# A nanobody against a HEPN domain-containing protein

Target, a HEPN domain-containing protein: MLESGREVNTMGAAGPKRSYDRQWEEIEEMLELAQERADEWHEQYEHCRDNGDREGMLKAARNFKALEGVVKTLKWVLGEQGVDHPLM

Starting nanobody, numbered sequentially along the chain: QVQLVESGGGLVQAGGSLRLSCAASGFTSDLNFFYWYRQAPGKEREWVAAISNRGRYTRYADSVKGRFTISRDNAKNTVYLQMNSLKPEDTAVYYCNVRLYDESGNRNSYWGQGTQVTVSA

Predicted structure:
């Protein structure tokens, strides 16, 4: 939503490489993507259920649960209130 | 080589409607987010609408909620802004903006040239 300039802070040459340049907007975009893909897997689960495709249901459920973890973690990073701890 | 081409702008009377299009090309990333911005003469560019990668989630500035609808057709790589109940204060150059994530996770932002929308009283 808000567009901001990217500012990068790096550790010195002796420290581990990392990116300090992730902006809150980037994290929000990732959360939105993860939710969107979780919705797609949920819909795929329902589709497979309605067609009796048990293997498809299991695959969709696994992918949904993986994305659920991503969503919880990103909500926790963004400081959203009422979010379960992502590792519980 | 990323290109965004807006179209559909023009002159319309207050209360009228316009549909803007943004044809996107020149990128291979499937992680993309589209935005509409606008800039009135003498004012800073302001955000208008956003749409998620698959189009399931949309967001709007308060000034356009209920009147504007953003949508996308991923098969055509095109984003739309349906503008209804237009007001003179909607007069601006409208810009399409895409934010792309590359394989390394770096975010890049690209802008179209803009299309003029003029709403007469």
């Amino acid at each position: 939503m808000l567009e901001s300039g990217r500012e990068v802070n790096t550790m010195g040459a002796a420290g581990p490489k990392r990116s300090y340049d992730r902006q809150w907007e980037e994290i929000e975009e990732m959360l939105e993507l993860a939710q969107e893909r979780a919705d797609e897997w949920h819909e795929q689960y329902e589709h497979c259920r309605d067609n009796g495709d048990r293997e498809g249901m299991l695959k969709a459920a696994r992918n949904f649960k993986a994305l659920e973890g991503v969503v919880k973690t990103l909500k926790w990073v963004l400081g959203e209130q009422g979010v379960d701890h992502p590792l519980m | 080589q990323v290109q965004l081409v807006e179209s559909g702008g023009g002159l319309v009377q207050a209360g009228g409607s316009l549909r803007l299009s943004c044809a996107a090309s020149g990128f291979t990333s499937d992680l993309n987010f589209f935005y509409w911005y606008r800039q009135a003469p003498g004012k800073e560019r302001e955000w208008v609408a956003a749409i998620s990668n698959r189009g399931r989630y949309t967001r709007y500035a308060d000034s356009v909620k209920g009147r504007f609808t953003i949508s996308r057709d991923n098969a055509k790589n095109t984003v739309y802004l349906q503008m209804n109940s237009l007001k003179p204060e909607d007069t601006a150059v409208y810009y399409c903006n895409v934010r792309l994530y590359d394989e390394s996770g770096n975010r890049n932002s690209y802008w179209g040239q803009g299309t003029q929308v003029t709403v007469s009283a």

All structures and outcomes here were computed, and none was tested by experiment.

## The CDR loops and the target's glutamates

The first variant, F33D with Y101L and R107D, was predicted to leave the binder far less able to bind. Phe33 in CDR1 had rested against the target's Glu29. In CDR3, Tyr101 had hydrogen-bonded to that glutamate, while Arg107 formed salt bridges with the target's Glu25 and Glu29. No reliable pose emerged, plausibly because the new aspartates faced an acidic surface. The starting design remained the incumbent, the best so far.

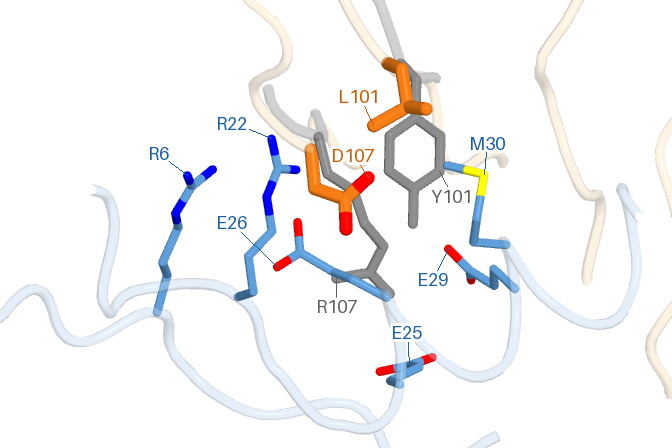
R107D and Y101L on the earlier pose near target Arg6, Arg22, Glu25, Glu26, Glu29 and Met30, with old side chains gray, new ones orange and target residues blue. Only one of the repeated predictions is pictured each time, with dashes for its possible hydrogen bonds; the discussion ignores those that don't recur across predictions.

For S52V, R54K and Y101R together, the computed verdict was a greatly impaired binder. In CDR2, Ser52 had hydrogen-bonded to the target's Glu36, and Arg54 had paired with its Glu40. The variant could not be placed with confidence despite its extra positive charge, suggesting that charge alone was not enough.

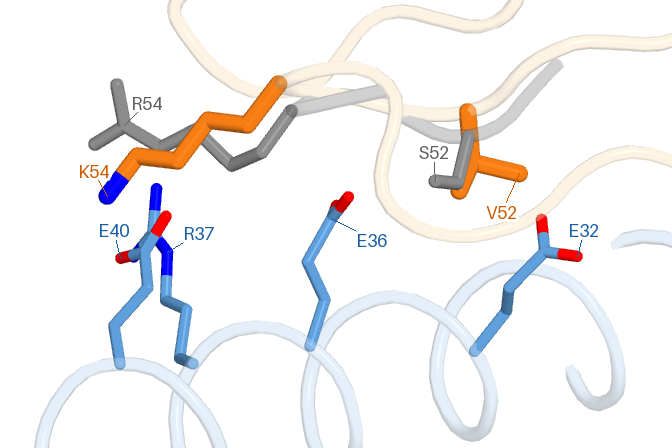
R54K and S52V on the earlier pose, with target Glu32, Glu36, Arg37 and Glu40.

Combining R54Y with R59W was expected to hinder binding severely. These CDR2 arginines had formed salt bridges with the target's Glu40 and Glu32, respectively. Neutral aromatic rings cannot replace such pairs, which may explain why no dependable complex was found.

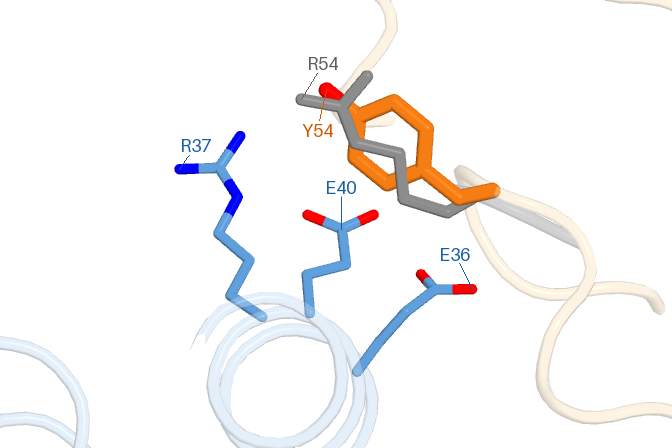
R54Y on the earlier pose, with target Glu36, Arg37 and Glu40.

The R59Y and R107F mutant was modelled as binding far less avidly than the incumbent. Rings again replaced arginines, this time removing partners of the target's Glu32, Glu25 and Glu29. The pose was uncertain, and the cost could not be divided between the mutations.

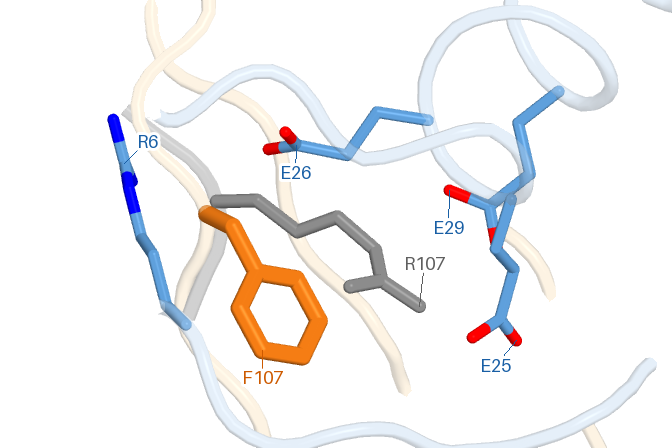
R107F on the earlier pose, with target Arg6, Glu25, Glu26 and Glu29.

S52D with Y101L was strongly detrimental to predicted binding, and gave no trustworthy pose. Both mutations removed hydroxyls that had hydrogen-bonded to the target, at Glu36 and Glu29 respectively. Aspartate may also have been repelled by Glu36.

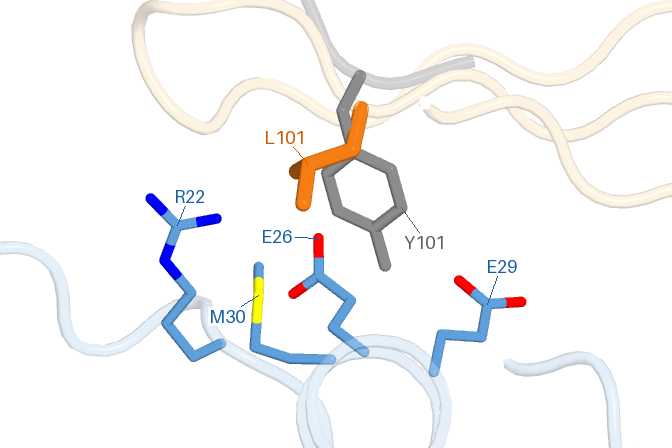
Y101L on the earlier pose, with target Arg22, Glu26, Glu29 and Met30.

## Around the CDR2 loop

With S52G alone, the binder was predicted to bind about as tightly as the incumbent, which stayed in place. Glycine made no lasting contact and the pose shifted, costing binder residues Gly55 and Arg56 their backbone hydrogen bonds to the target's Glu36. In apparent compensation, the binder's Asp30 paired with the target's Arg37, and Phe33 settled against the target's Glu32 and Leu33.

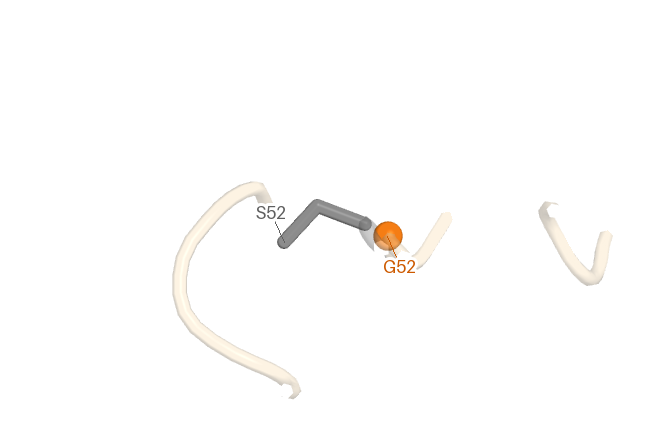
S52G, with the old binder laid onto the new pose and no target residue near enough to draw.

S52N, R107Y and S109A together were thought to leave the binder much less able to bind. Ser109 in CDR3 had had no regular partner, so suspicion fell on the larger side chain beside the target's Glu36 and the charge lost near its Glu25 and Glu29. Without a credible pose, neither could be confirmed.

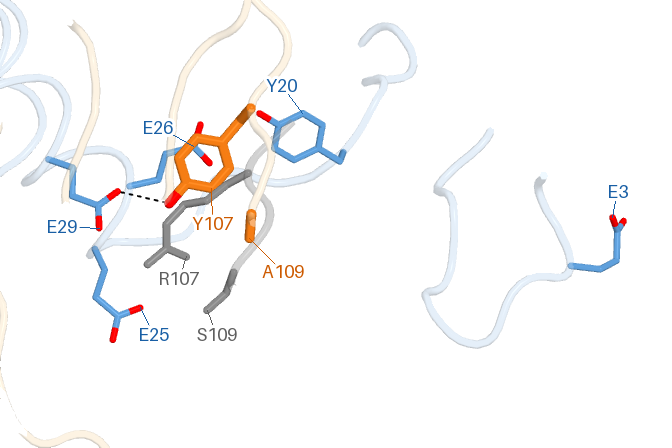
R107Y and S109A, with target Glu3, Tyr20, Glu25, Glu26 and Glu29.

For G55S, the computed verdict was a roughly equivalent binder, and the incumbent was retained. Gly55 had made a backbone hydrogen bond to the target's Glu36, whereas serine only grazed it. The binder's Tyr57 lost its hydrogen bond to the target's Asp39, but Asp30 and Phe33 gained the same contacts as with S52G, perhaps balancing the losses.

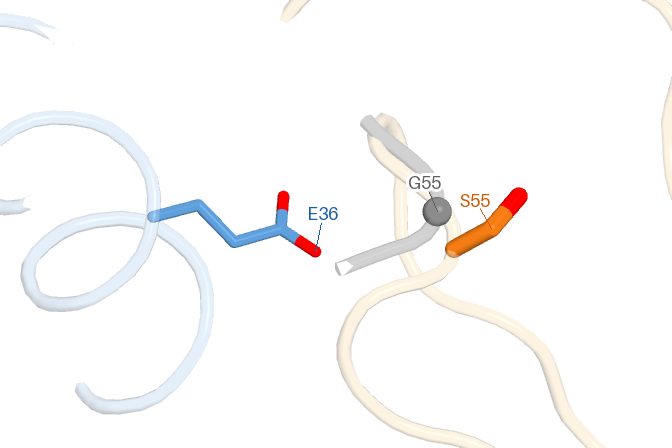
G55S, with target Glu36.

N53D with R107D was expected to hinder binding greatly. Asn53 in CDR2 had leaned on the target's Leu33 and hydrogen-bonded to its Glu36 through the backbone. Both mutations brought negative charge toward target glutamates, a likely reason that no convincing pose was found.

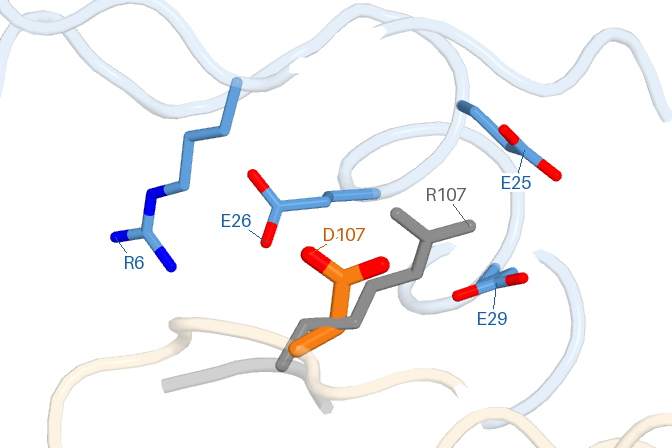
R107D on the earlier pose, with target Arg6, Glu25, Glu26 and Glu29.

## The patch around target Glu25, Glu26 and Glu29

The F33K and Y35R mutant was modelled as binding less avidly than the incumbent. In CDR1, Phe33 had packed against the target's Glu29 and Tyr35 had hydrogen-bonded to it. Positive side chains would seem to suit that partner, yet the pose was unreliable and the contacts offered no explanation.

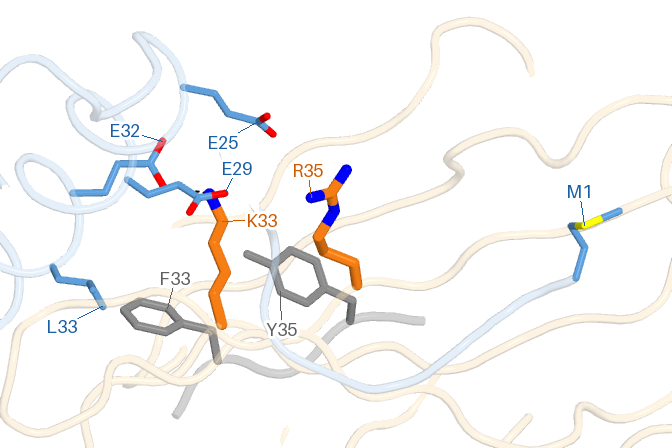
F33K and Y35R, with target Met1, Glu25, Glu29, Glu32 and Leu33.

For predicted binding, Y57R with Y101K was highly detrimental. Tyr57 in CDR2 had lain against the target's Gln35 and Glu36 and hydrogen-bonded to Asp39, while Tyr101 lay on its Glu29. No pose could be trusted, possibly because flexible charged chains could not reproduce the packing of the rings.

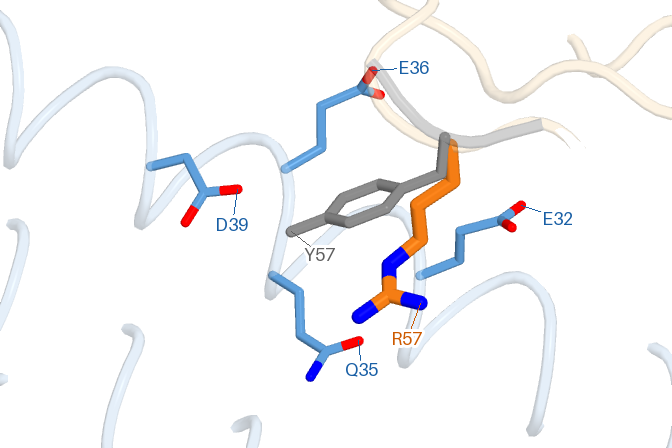
Y57R on the earlier pose, with target Glu32, Gln35, Glu36 and Asp39.

With Y35K and R107G, the binder was predicted to bind more tightly, and this variant became the incumbent. Where Tyr35 had offered a hydrogen bond, Lys35 formed salt bridges with the target's Glu25 and Glu29. These were the partners given up by Arg107, whose replacement only brushed the target's Glu26. The positive charge had in effect moved from CDR3 to CDR1, although neither mutation was tested alone. The binder's Asp30 also paired with the target's Arg37, and Phe33 reached the target's Glu32 and Leu33 as the binder's Leu31 and Asn53 left Leu33.

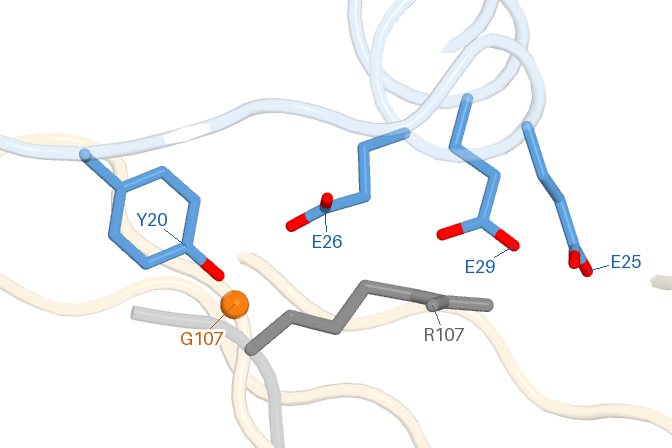
R107G, with target Tyr20, Glu25, Glu26 and Glu29.

G107K was thought to leave the binder better able to bind, and it was carried forward. Where glycine had scarcely reached the target's Glu26, lysine lay against it and formed a salt bridge. With Lys35 already serving the target's Glu25 and Glu29, the gain probably came from giving another carboxylate a partner. The binder's Leu31 also returned to the target's Leu33, though Asp30 drew near the like-charged target Glu40.

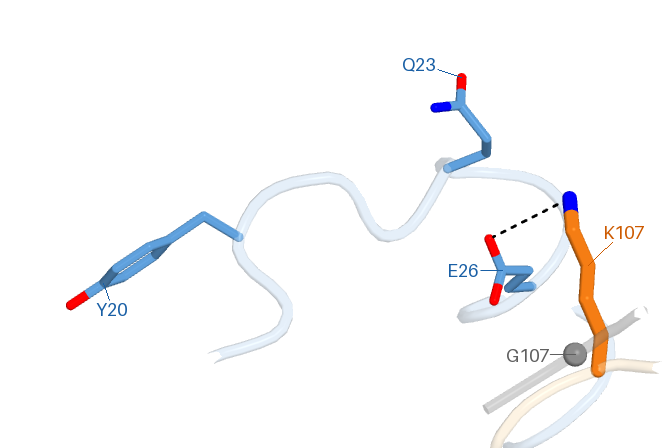
G107K, with target Tyr20, Gln23 and Glu26.

For D30G with R99K, the computed verdict was a severely impaired binder. Gly30 lost the salt bridge to the target's Arg37. In CDR3, Arg99 had bridged the target's Glu25 and Glu29, but lysine made only glancing contact with Glu26, and the binder's Tyr101 lost its hold on Glu26 and Glu29. Arginine's reach and broad guanidinium group may have mattered, though D30G could have shared the blame.

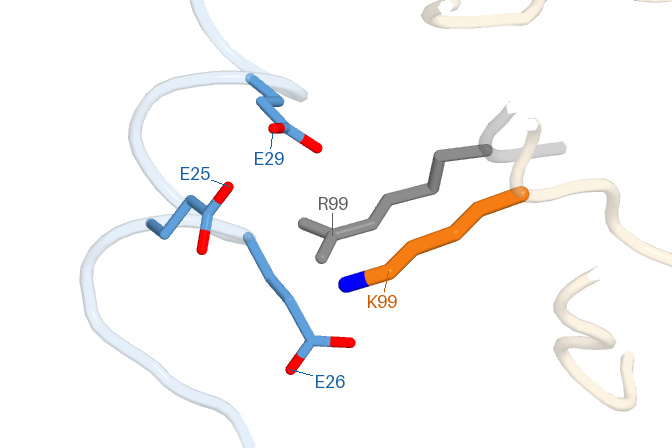
R99K, with target Glu25, Glu26 and Glu29.

## The helical face around target Glu36

F33I, G55A and Y57F together were expected to help binding, and this variant became the incumbent. Ile33 kept the packing on the target's Glu29 and Leu33 but not Glu32, and Ala55 kept the backbone hydrogen bond to its Glu36. Phe57 covered the target's Glu32, Gln35 and Glu36 just as Tyr57 had; the tyrosine was by then no longer hydrogen-bonded to the target, so its hydroxyl was probably dispensable. The binder's Leu31 again left the target's Leu33. The contacts did not explain the gain, and no single mutation could be credited.

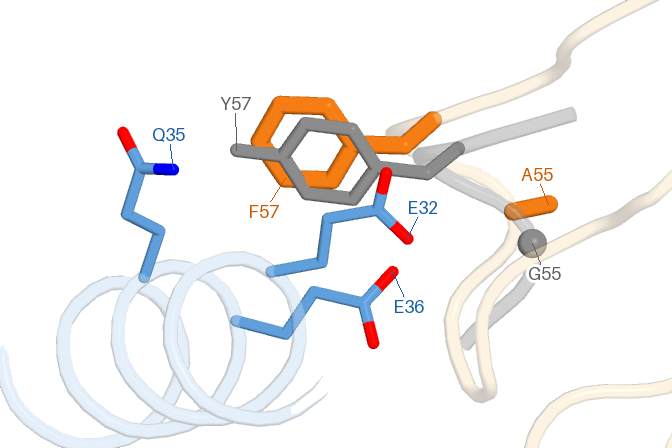
Y57F and G55A, with target Glu32, Gln35 and Glu36.

The R56Y and R99K mutant was modelled as binding far less avidly than the incumbent. Arg56 in CDR2 had held the target's Glu36 and Asp39, and Arg99 its Glu25 and Glu29. The binder adopted a different pose, with Tyr56 on the target's Glu25, Glu26 and Glu29, and Lys99 paired with its Glu36 and Glu43. One or both arginines may have set the binder's orientation on this repetitive acidic surface.

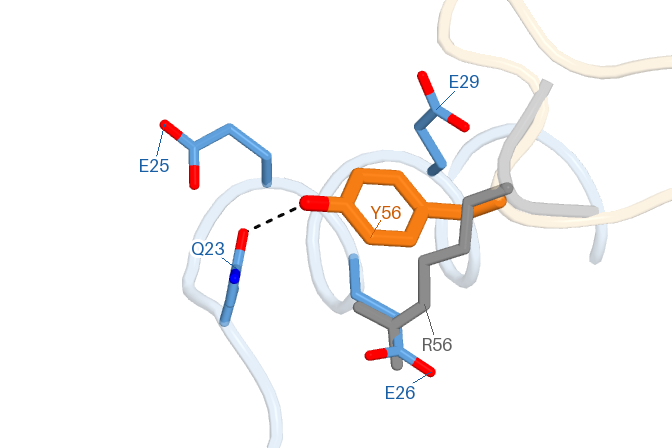
R56Y, with the old binder laid onto the new pose, near target Gln23, Glu25, Glu26 and Glu29.

S52V alone was strongly detrimental to predicted binding. Ser52 had hydrogen-bonded to the target's Glu36, whereas valine merely pressed against Glu32 and Glu36. Since glycine had been tolerated on the starting design, the likelier problem was a branched, nonpolar group crowding the carboxylates, rather than the lost hydrogen bond alone.

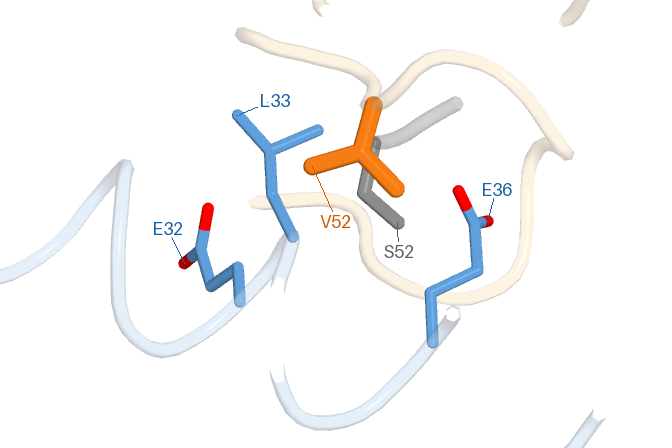
S52V, with target Glu32, Leu33 and Glu36.

## The complete interface

The best design overall carried F33I, Y35K, G55A, Y57F and, by way of glycine, R107K. It was predicted to bind far better than the start, with a confidently modelled interface.

Final nanobody: QVQLVESGGGLVQAGGSLRLSCAASGFTSDLNIFKWYRQAPGKEREWVAAISNRARFTRYADSVKGRFTISRDNAKNTVYLQMNSLKPEDTAVYYCNVRLYDESGNKNSYWGQGTQVTVSA

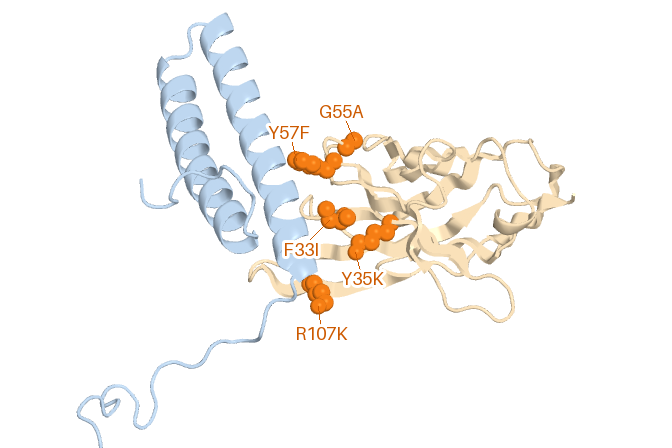
The whole final complex, with the target pale blue, the binder pale orange and side chains that differ from the start as orange spheres.

The predictions favored well-placed positive charge along the target's acidic helical face. The binder's Lys35 and Arg99 met the target's Glu25 and Glu29, and Lys107 met Glu26. Further along, the binder's Arg59 paired with the target's Glu32, Arg56 with Asp39, and Arg54 with Glu40 and Glu43. Charges were reversed where the binder's Asp30 met the target's Arg37.

They also favored small residues at binder positions 52 and 55, in a CDR2 loop that held the target's Glu36 through Ser52 and the backbone. Packing came from Ile33 on the target's Glu29 and Leu33, Phe57 on its Glu32, Gln35 and Glu36, and Tyr101, which spanned its Glu26, Glu29, Met30 and Leu33 and hydrogen-bonded to Glu29. The binder's Gly105 and Asn106 hydrogen-bonded to the target's loop residue Arg22.

The clearest thing to avoid was valine at binder position 52. On the weaker evidence of combined mutations, the predictions also disfavored new aspartates facing the target's glutamates, aromatic rings in place of salt-bridging arginines, lysine at binder position 99, and replacement of the binder's Tyr101.